# Tuning a Minibinder Against FAD Synthase

Our starting design is a three-helix, 68-residue minibinder that rests mainly on its third helix, with support from the other two and its tail. Its target is FAD synthase from a Thermoproteota archaeon.

Target sequence: MGKKVLVAGTFDILHPGHARMLQYAKKLAGNGGELVVVVARDENVKRFKGREPILPEEERVFLVSCLKPVDRAVLGDPGDPLAIIEREKPDIIALGYDQWPDEKWLRSELEKRSVRCQIVRLPKFGSPHDSSSEIVKQIVKIFCEERSLREG

Starting design: SDEEKAERSEKDWQAKYAAIEAAGGDYDKKAELYKDLSADLLEEIKTGDPAGQKLARWFLIELIFVYD

The predicted pose of the binder on its target:
């Protein structure tokens, strides 16, 4: 019997690390399962990071919904971040390798809301461009620093 | 004031998250920095005033959702 797997993130500039993580998460759902991806809202990203995402939430959620392993992409709750987990009632929450190390605290908070699910930590999916910041650094290198030297 | 204190804490947490983003593809460094940030947030949840506790709880949960 398939399982409902939930993954959350900003998913701003999509990169191979996103794709590999989502492929793995879909395999956790199994045959007949569902991968639901929760995409962070602009306001929450801005408050948390101190800057707006590069792409607005409607574009980010649309692009994620188009990824082959993704069954549904939804926007997060603007007020109570755990509310979407209560509504979706996933069997599994998948966390990235480097994402938030204190699994015990998360399990305690979910238990207070009567949410029982497995928390699975994903392996490293190592790739040269597996983060939005590495992609931005490469863009700056190619189009700003190298062009500036040639133009100077 | 409690509001001014919360604003300073929020800026400190944002700065720590910026360091996480700056680590890029270095998963082990990012995991270390995430652990440091989450410890600060847990301490505020434990010992802060009610406004600080609520804000820190929001930030700690949002580490799940704003992940790259």
């Amino acid at each position: 019997m398939g399982k409902k797997v939930l993954v959350a993130g900003t998913f701003d500039i999509l990169h191979p690390g996103h794709a590999r993580m989502l492929q793995y998460a879909k395999k956790l759902a199994g045959n007949g399962g569902e991968l639901v991806v929760v995409v962070a809202r602009d306001e929450n990203v801005k408050r948390f990071k101190g800057r707006e995402p590069i792409l607005p939430e409607e574009e980010r959620v649309f692009l994620v919904s188009c990824l082959k392993p993704v069954d549904r992409a939804v926007l997060g709750d603007p007020g109570d971040p755990l509310a979407i987990i209560e509504r979706e009632k996933p069997d599994i929450i998948a966390l990235g390798y480097d994402q938030w190390p204190d699994e015990k605290w998360l399990r305690s908070e979910l238990e207070k809301r009567s949410v029982r699910c497995q928390i699975v930590r994903l392996p490293k999916f190592g790739s040269p461009h597996d983060s939005s910041s590495e992609i931005v650094k490469q863009i700056v290198k190619i189009f700003c620093e190298e062009r500036s030297l040639r133009e100077g | 004031s409690d509001e001014e204190k919360a604003e300073r804490s929020e800026k400190d947490w944002q700065a720590k998250y910026a360091a996480i983003e700056a680590a890029g593809g270095d998963y082990d460094k990012k995991a270390e920095l995430y652990k440091d940030l989450s410890a600060d947030l847990l301490e505020e949840i434990k010992t802060g005033d009610p406004a600080g506790q609520k804000l820190a709880r929001w930030f700690l949960i949002e580490l799940i959702f704003v992940y790259d």

The binder's first helix lies along target residues Arg47 to Lys49, and its second faces Asp98. The third runs between the target's Phe48 and Trp105, reaching into a pocket beside Pro81. Every structure and outcome here is a computer prediction, with nothing measured.

## Step 1: F65A

We begin with F65A. The binder's Phe65 sits in that pocket, against target residues Ala8, Val38, Pro81, Ile84 and Ile85. The F65A form is predicted to grip the target about as tightly as the starting design. Alanine keeps only a backbone hydrogen bond to the target's Gly9, and the contacts don't explain why losing the ring costs so little.

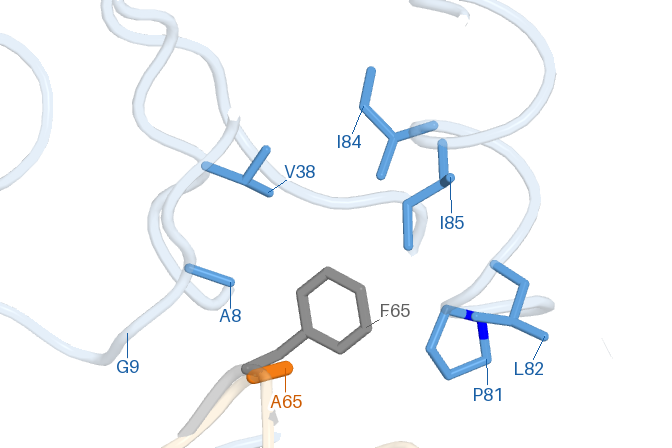
F65A near Ala8, Val38 and Pro81, with the old side chain gray, the new one orange and target residues blue. Each close-up shows one of several predicted models, with close polar atoms joined by dashes; the text counts only contacts that most of the models share.

## Step 2: Y17W, L63K, Y67S

Here we change Tyr17, against the target's Phe48 and Lys49; Leu63, also against Phe48; and Tyr67, in the tail beside Thr10, Asp98 and Gln99. The variant seems, by prediction, to bind about as strongly as the working design. Lys63 gains a salt bridge to target Asp102, Ser67 trades a hydrogen bond with Asp98 for one with Gln99, and Trp17 loses Lys49. Gains and losses may cancel, and we keep none of the three.

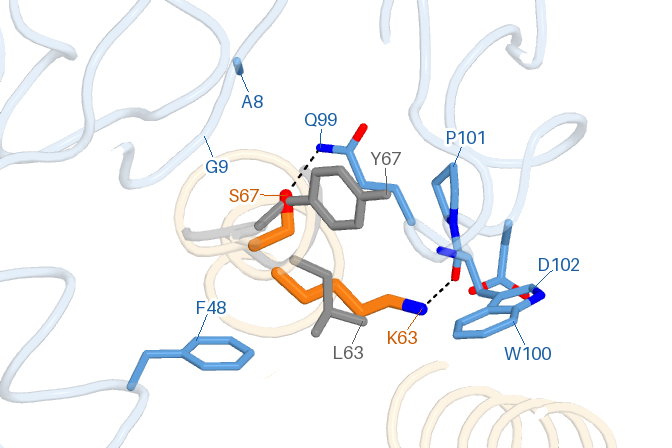
Y67S and L63K near target Phe48, Gln99 and Asp102.

## Step 3: F65Y

F65Y adds a hydroxyl to the binder's ring in the Ala8, Val38 and Pro81 pocket. The substitution greatly enhances predicted affinity and joins the working design. Tyrosine still touches all three and hydrogen-bonds to the target backbone at Pro81. Since alanine matched phenylalanine, that polar anchor probably matters more than bulk.

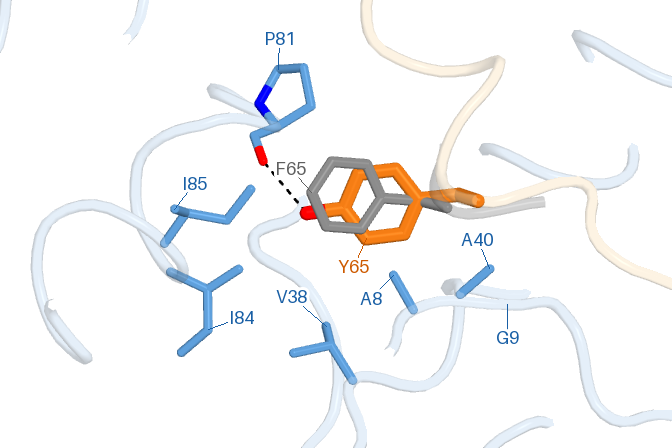
F65Y among target Ala8, Val38 and Pro81.

## Step 4: L60T

L60T alters a third-helix leucine leaning on the target's Trp105. Our calculations indicate that it strongly disfavors complex formation. Threonine still reaches Trp105, but the binder's Ile45 and Arg57 lose it. A shorter, more polar side chain probably supports this hydrophobic patch poorly.

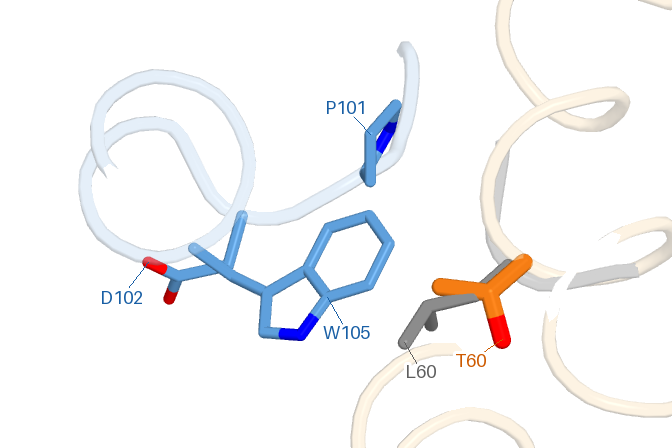
L60T beside target Trp105.

## Step 5: W58Q

W58Q replaces a third-helix ring that spans the target's Asn44, Arg47, Phe48 and Pro81. Against the target, this variant is predicted to perform far worse than the working design. Glutamine merely grazes Gly79, suggesting that this surface needs a broad, flat side chain.

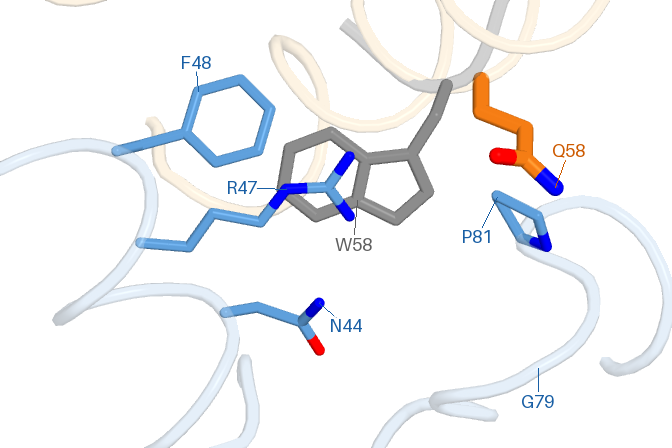
W58Q near target Arg47, Phe48, Gly79 and Pro81.

## Step 6: K30M

Lys30, in the second helix, forms a salt bridge with the target's Asp98. Should K30M be made, recognition of the target is expected to deteriorate. Methionine still touches Asp98 but carries no charge, which likely explains the loss.

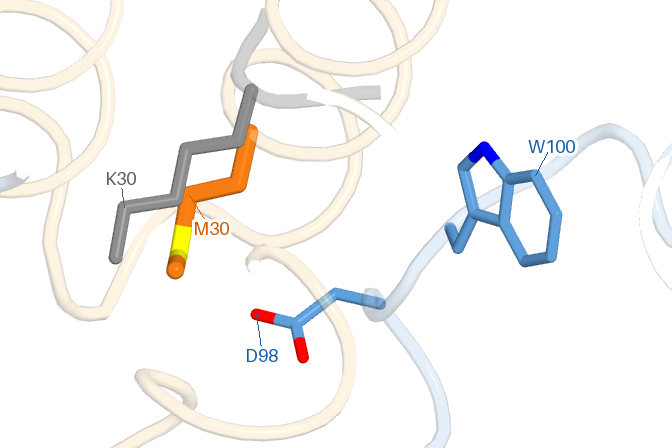
K30M beside target Asp98 and Trp100.

## Step 7: K30I

K30I puts a branched side chain in place of that same partner of target Asp98. This form is predicted to grip the target far less tightly. Isoleucine makes no lasting contact, apparently giving up both the charge and the reach that methionine retained.

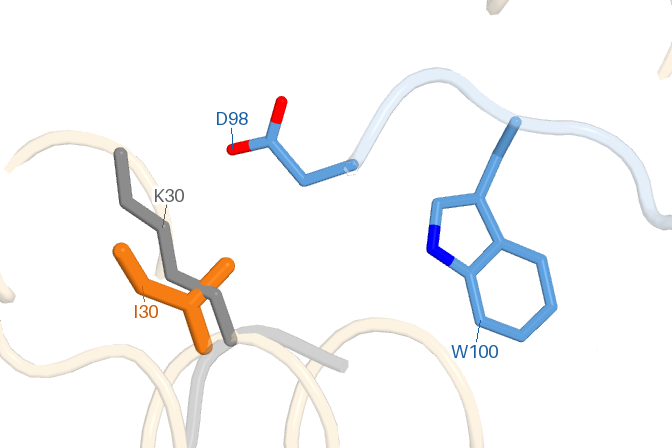
K30I near target Asp98 and Trp100.

## Step 8: L42F, E62A, V66Q

The binder's Leu42 touches target Trp105, while Glu62 and Val66 both touch Phe48, with Val66 also meeting Lys49. With all three mutated, the model suggests much weaker binding than the working design's. Phe42 keeps Trp105, but Ala62 only brushes Pro81 and Gln66 loses Lys49. Thinner coverage around Phe48 may be responsible, though we cannot single out one mutation.

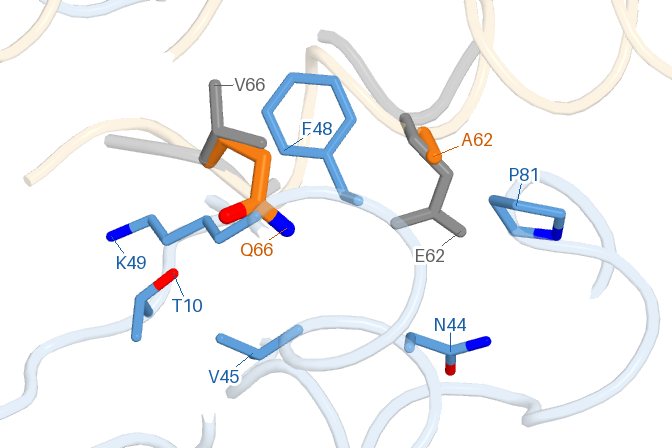
V66Q and E62A near target Phe48, Lys49 and Pro81.

## Step 9: F59R

F59R changes a third-helix ring resting against the target's Phe48. The substitution sharply reduces predicted affinity. Arginine hardly reaches Phe48, and the binder's Glu10 and Trp58 lose contact with target Arg47. Replacing an aromatic partner with a positive charge near Arg47 plausibly unsettles the whole patch.

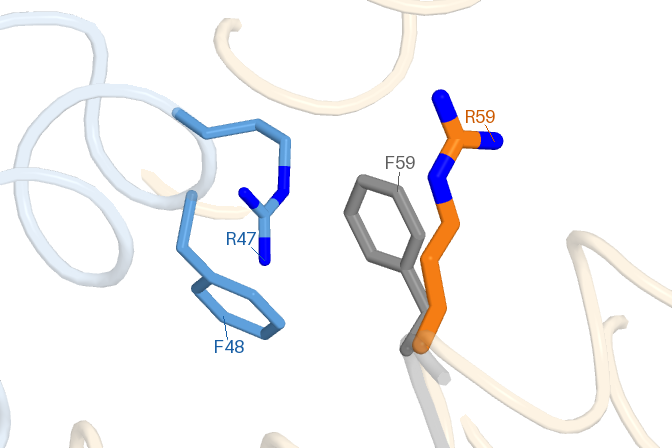
F59R beside target Arg47 and Phe48.

## Step 10: Y27R

Y27R changes a second-helix tyrosine touching the target's Tyr97, Asp98 and Lys124. Our calculations indicate that it favors complex formation, so we carry it forward. Arginine keeps those neighbors, hydrogen-bonds to the backbone of Asp130 and forms a salt bridge with Asp98, while the binder's Lys30 loses its own. The new polar links probably outweigh that loss.

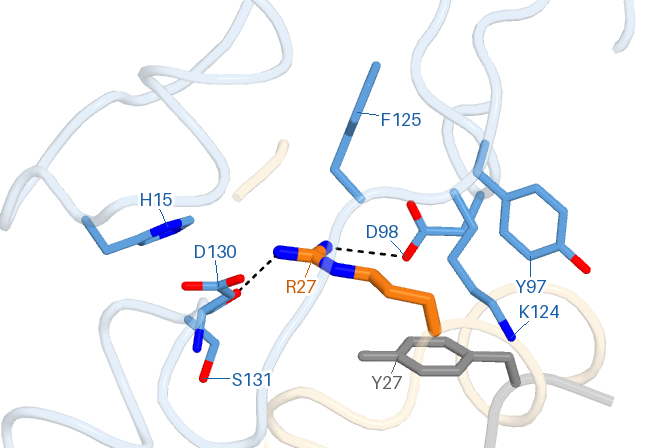
Y27R among target Tyr97, Asp98, Lys124 and Asp130.

## Step 11: Q14R

Q14R alters a first-helix glutamine that hydrogen-bonds to the target backbone at Arg47. The variant is predicted to perform far worse than the working design. Arginine keeps that bond and adds one to Phe48, yet the binder's Glu10 loses its salt bridge to Arg47. Extra positive charge may suit this already basic stretch poorly.

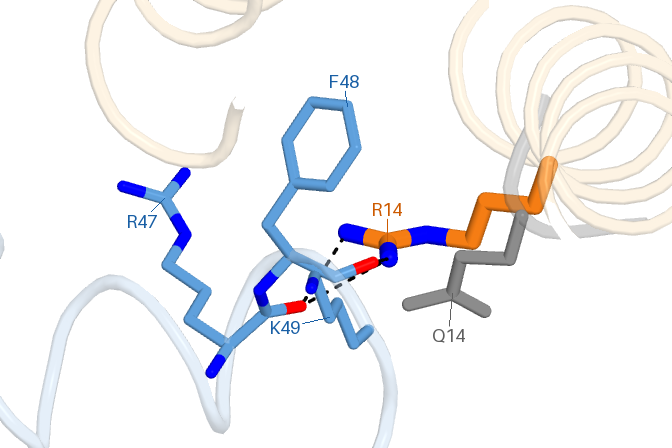
Q14R beside target Arg47, Phe48 and Lys49.

## Step 12: A18Q, I64M, Y67H

The binder's Ala18 has no regular target contact, Ile64 touches Pro101 and Leu106, and Tyr67 lies against Met21, Gly96, Asp98 and Gln99. Should these mutations be made together, recognition is expected to improve, and all three enter the working design. Gln18 hydrogen-bonds to the target backbone at Phe48 and touches Lys49, Met64 reaches Leu95, and His67 preserves hydrogen bonds to Thr10 and Asp98. Any of these could contribute.

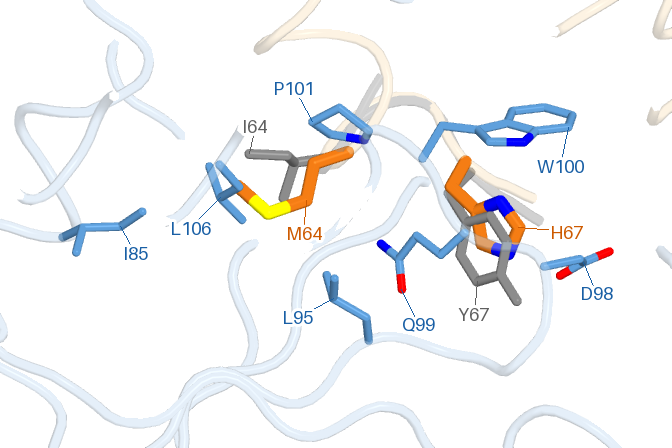
Y67H and I64M near target Leu95, Asp98 and Gln99.

## Step 13: W58T

W58T shrinks the binder's tryptophan over target Arg47, Phe48 and Pro81. This form is predicted to grip the target less tightly. Threonine retains only Pro81. Like glutamine, it seems too small to cover the surface.

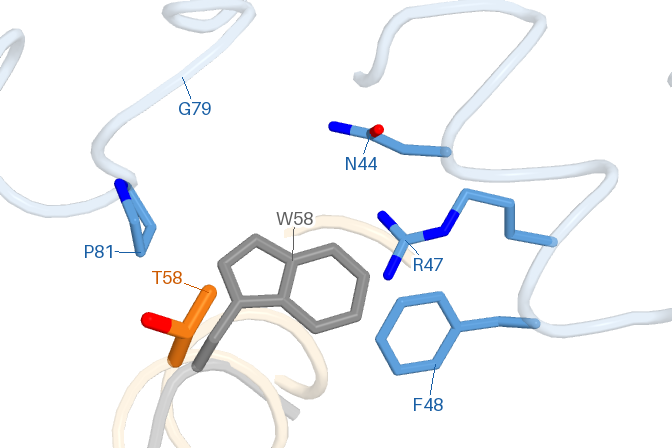
W58T near target Arg47, Phe48 and Pro81.

## Step 14: F59M, V66I, H67N

The binder's Phe59 and Val66 flank target Phe48, and His67 hydrogen-bonds to Asp98. With all three replaced, modelled binding appears weaker than the working design's. Met59 keeps Phe48 and Ile66 adds Val45, but Asn67 loses Asp98. That lost bond or the missing ring at position 59 could be the cause.

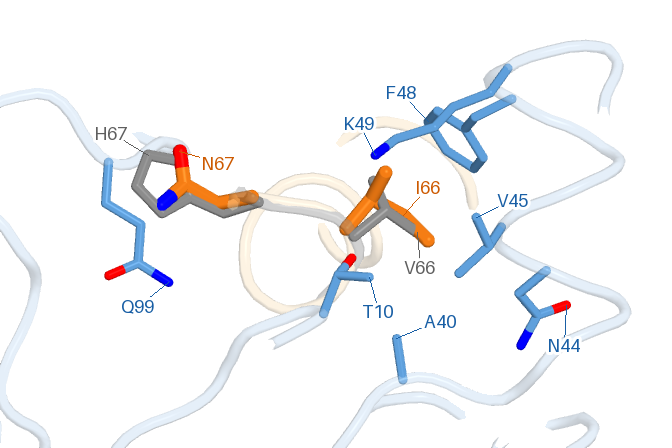
V66I and H67N near target Val45, Phe48 and Gln99.

## Step 15: Q18M

Q18M replaces the binder's glutamine that touches target Lys49 and bonds to the Phe48 backbone. The substitution reduces predicted affinity. Methionine keeps Lys49 but loses the hydrogen bond, and little else changes, which suggests that the amide matters.

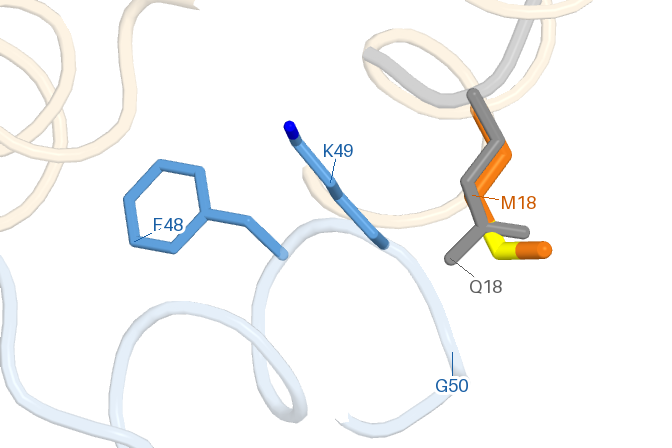
Q18M beside target Phe48 and Lys49.

## Step 16: Q14H

Q14H returns to the binder's glutamine bonded to the target backbone at Arg47. Our calculations indicate that it disfavors complex formation. Histidine keeps the bond and adds contact with Arg47 and Phe48, so the contacts offer no clear explanation. Like arginine, it may simply fit less comfortably than glutamine.

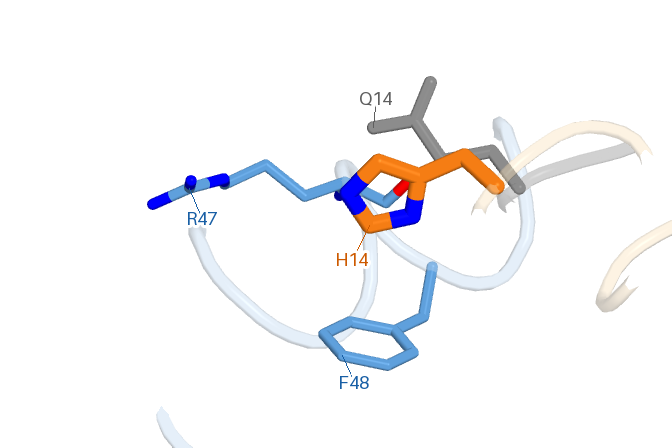
Q14H beside target Arg47 and Phe48.

## Step 17: Y34R

Y34R changes a second-helix tyrosine resting on the target's Trp100. The variant is predicted to perform on par with the working design, which stays as it is. Arginine keeps Trp100 and bonds to the backbone of Asp98, but the binder's His67 loses its bond to Asp98, perhaps an even trade.

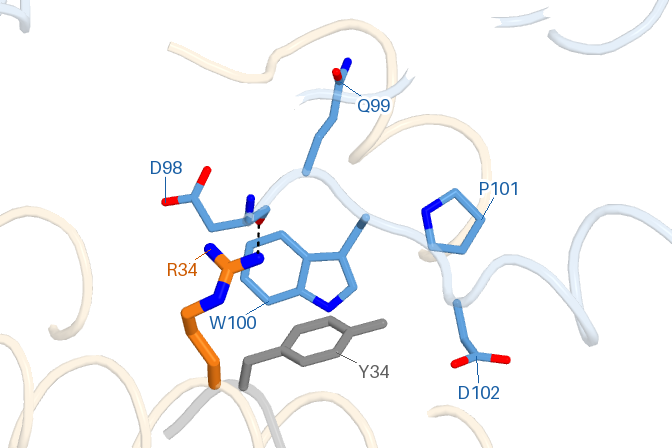
Y34R near target Asp98 and Trp100.

## Step 18: R27G

R27G removes a binder arginine that by now only sits near the like charge of target Lys124. Should it be made, recognition is expected to continue essentially unaltered, so Arg27 stays. Glycine makes no persistent contact. Arginine's earlier links have faded since step 12, probably leaving little to lose.

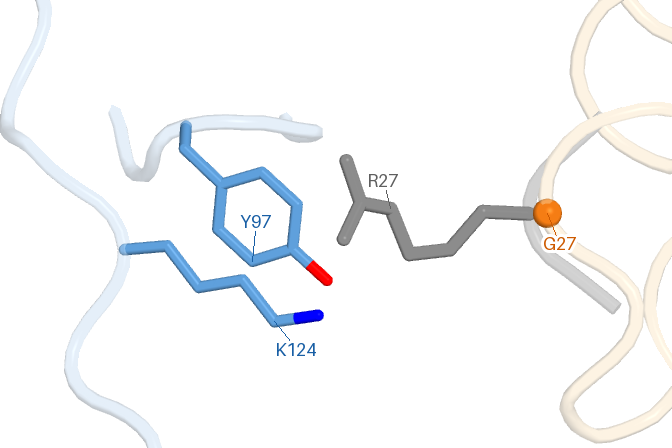
R27G near target Tyr97 and Lys124.

## The resulting design

The best design carries A18Q, Y27R, I64M, F65Y and Y67H. Its interface is confidently modelled, and its predicted binding is far better than at the start.

Final design: SDEEKAERSEKDWQAKYQAIEAAGGDRDKKAELYKDLSADLLEEIKTGDPAGQKLARWFLIELMYVHD

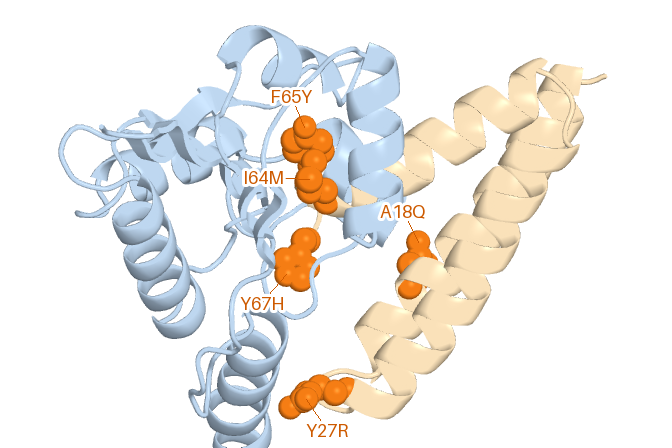
The final complex, with the target pale blue, the binder pale orange and side chains that differ from the start as orange spheres.

## What this target wants

The predictions favor an interface carried by the third helix. Binder position 65 does best with tyrosine, which offers a hydrogen bond inside the pocket at target Pro81. Broad aromatics, Trp58 and Phe59, suit the target's Phe48 patch, and hydrophobic Leu60 suits Trp105. Met64 and His67 are supported only as part of a group.

Along the target's Arg47 to Lys49 stretch, the predictions favor glutamines at binder positions 14 and 18, bonding to exposed backbone. Near target Asp98 they favor a polar or positive partner, supplied in turn by Lys30, Arg27 and His67. Positions 27 and 34 tolerate change in the final design.

They disfavor shrinking the side chains at 58 and 60, making position 30 nonpolar while it bridges to Asp98, and placing arginine at 14 or 59, near the target's own Arg47.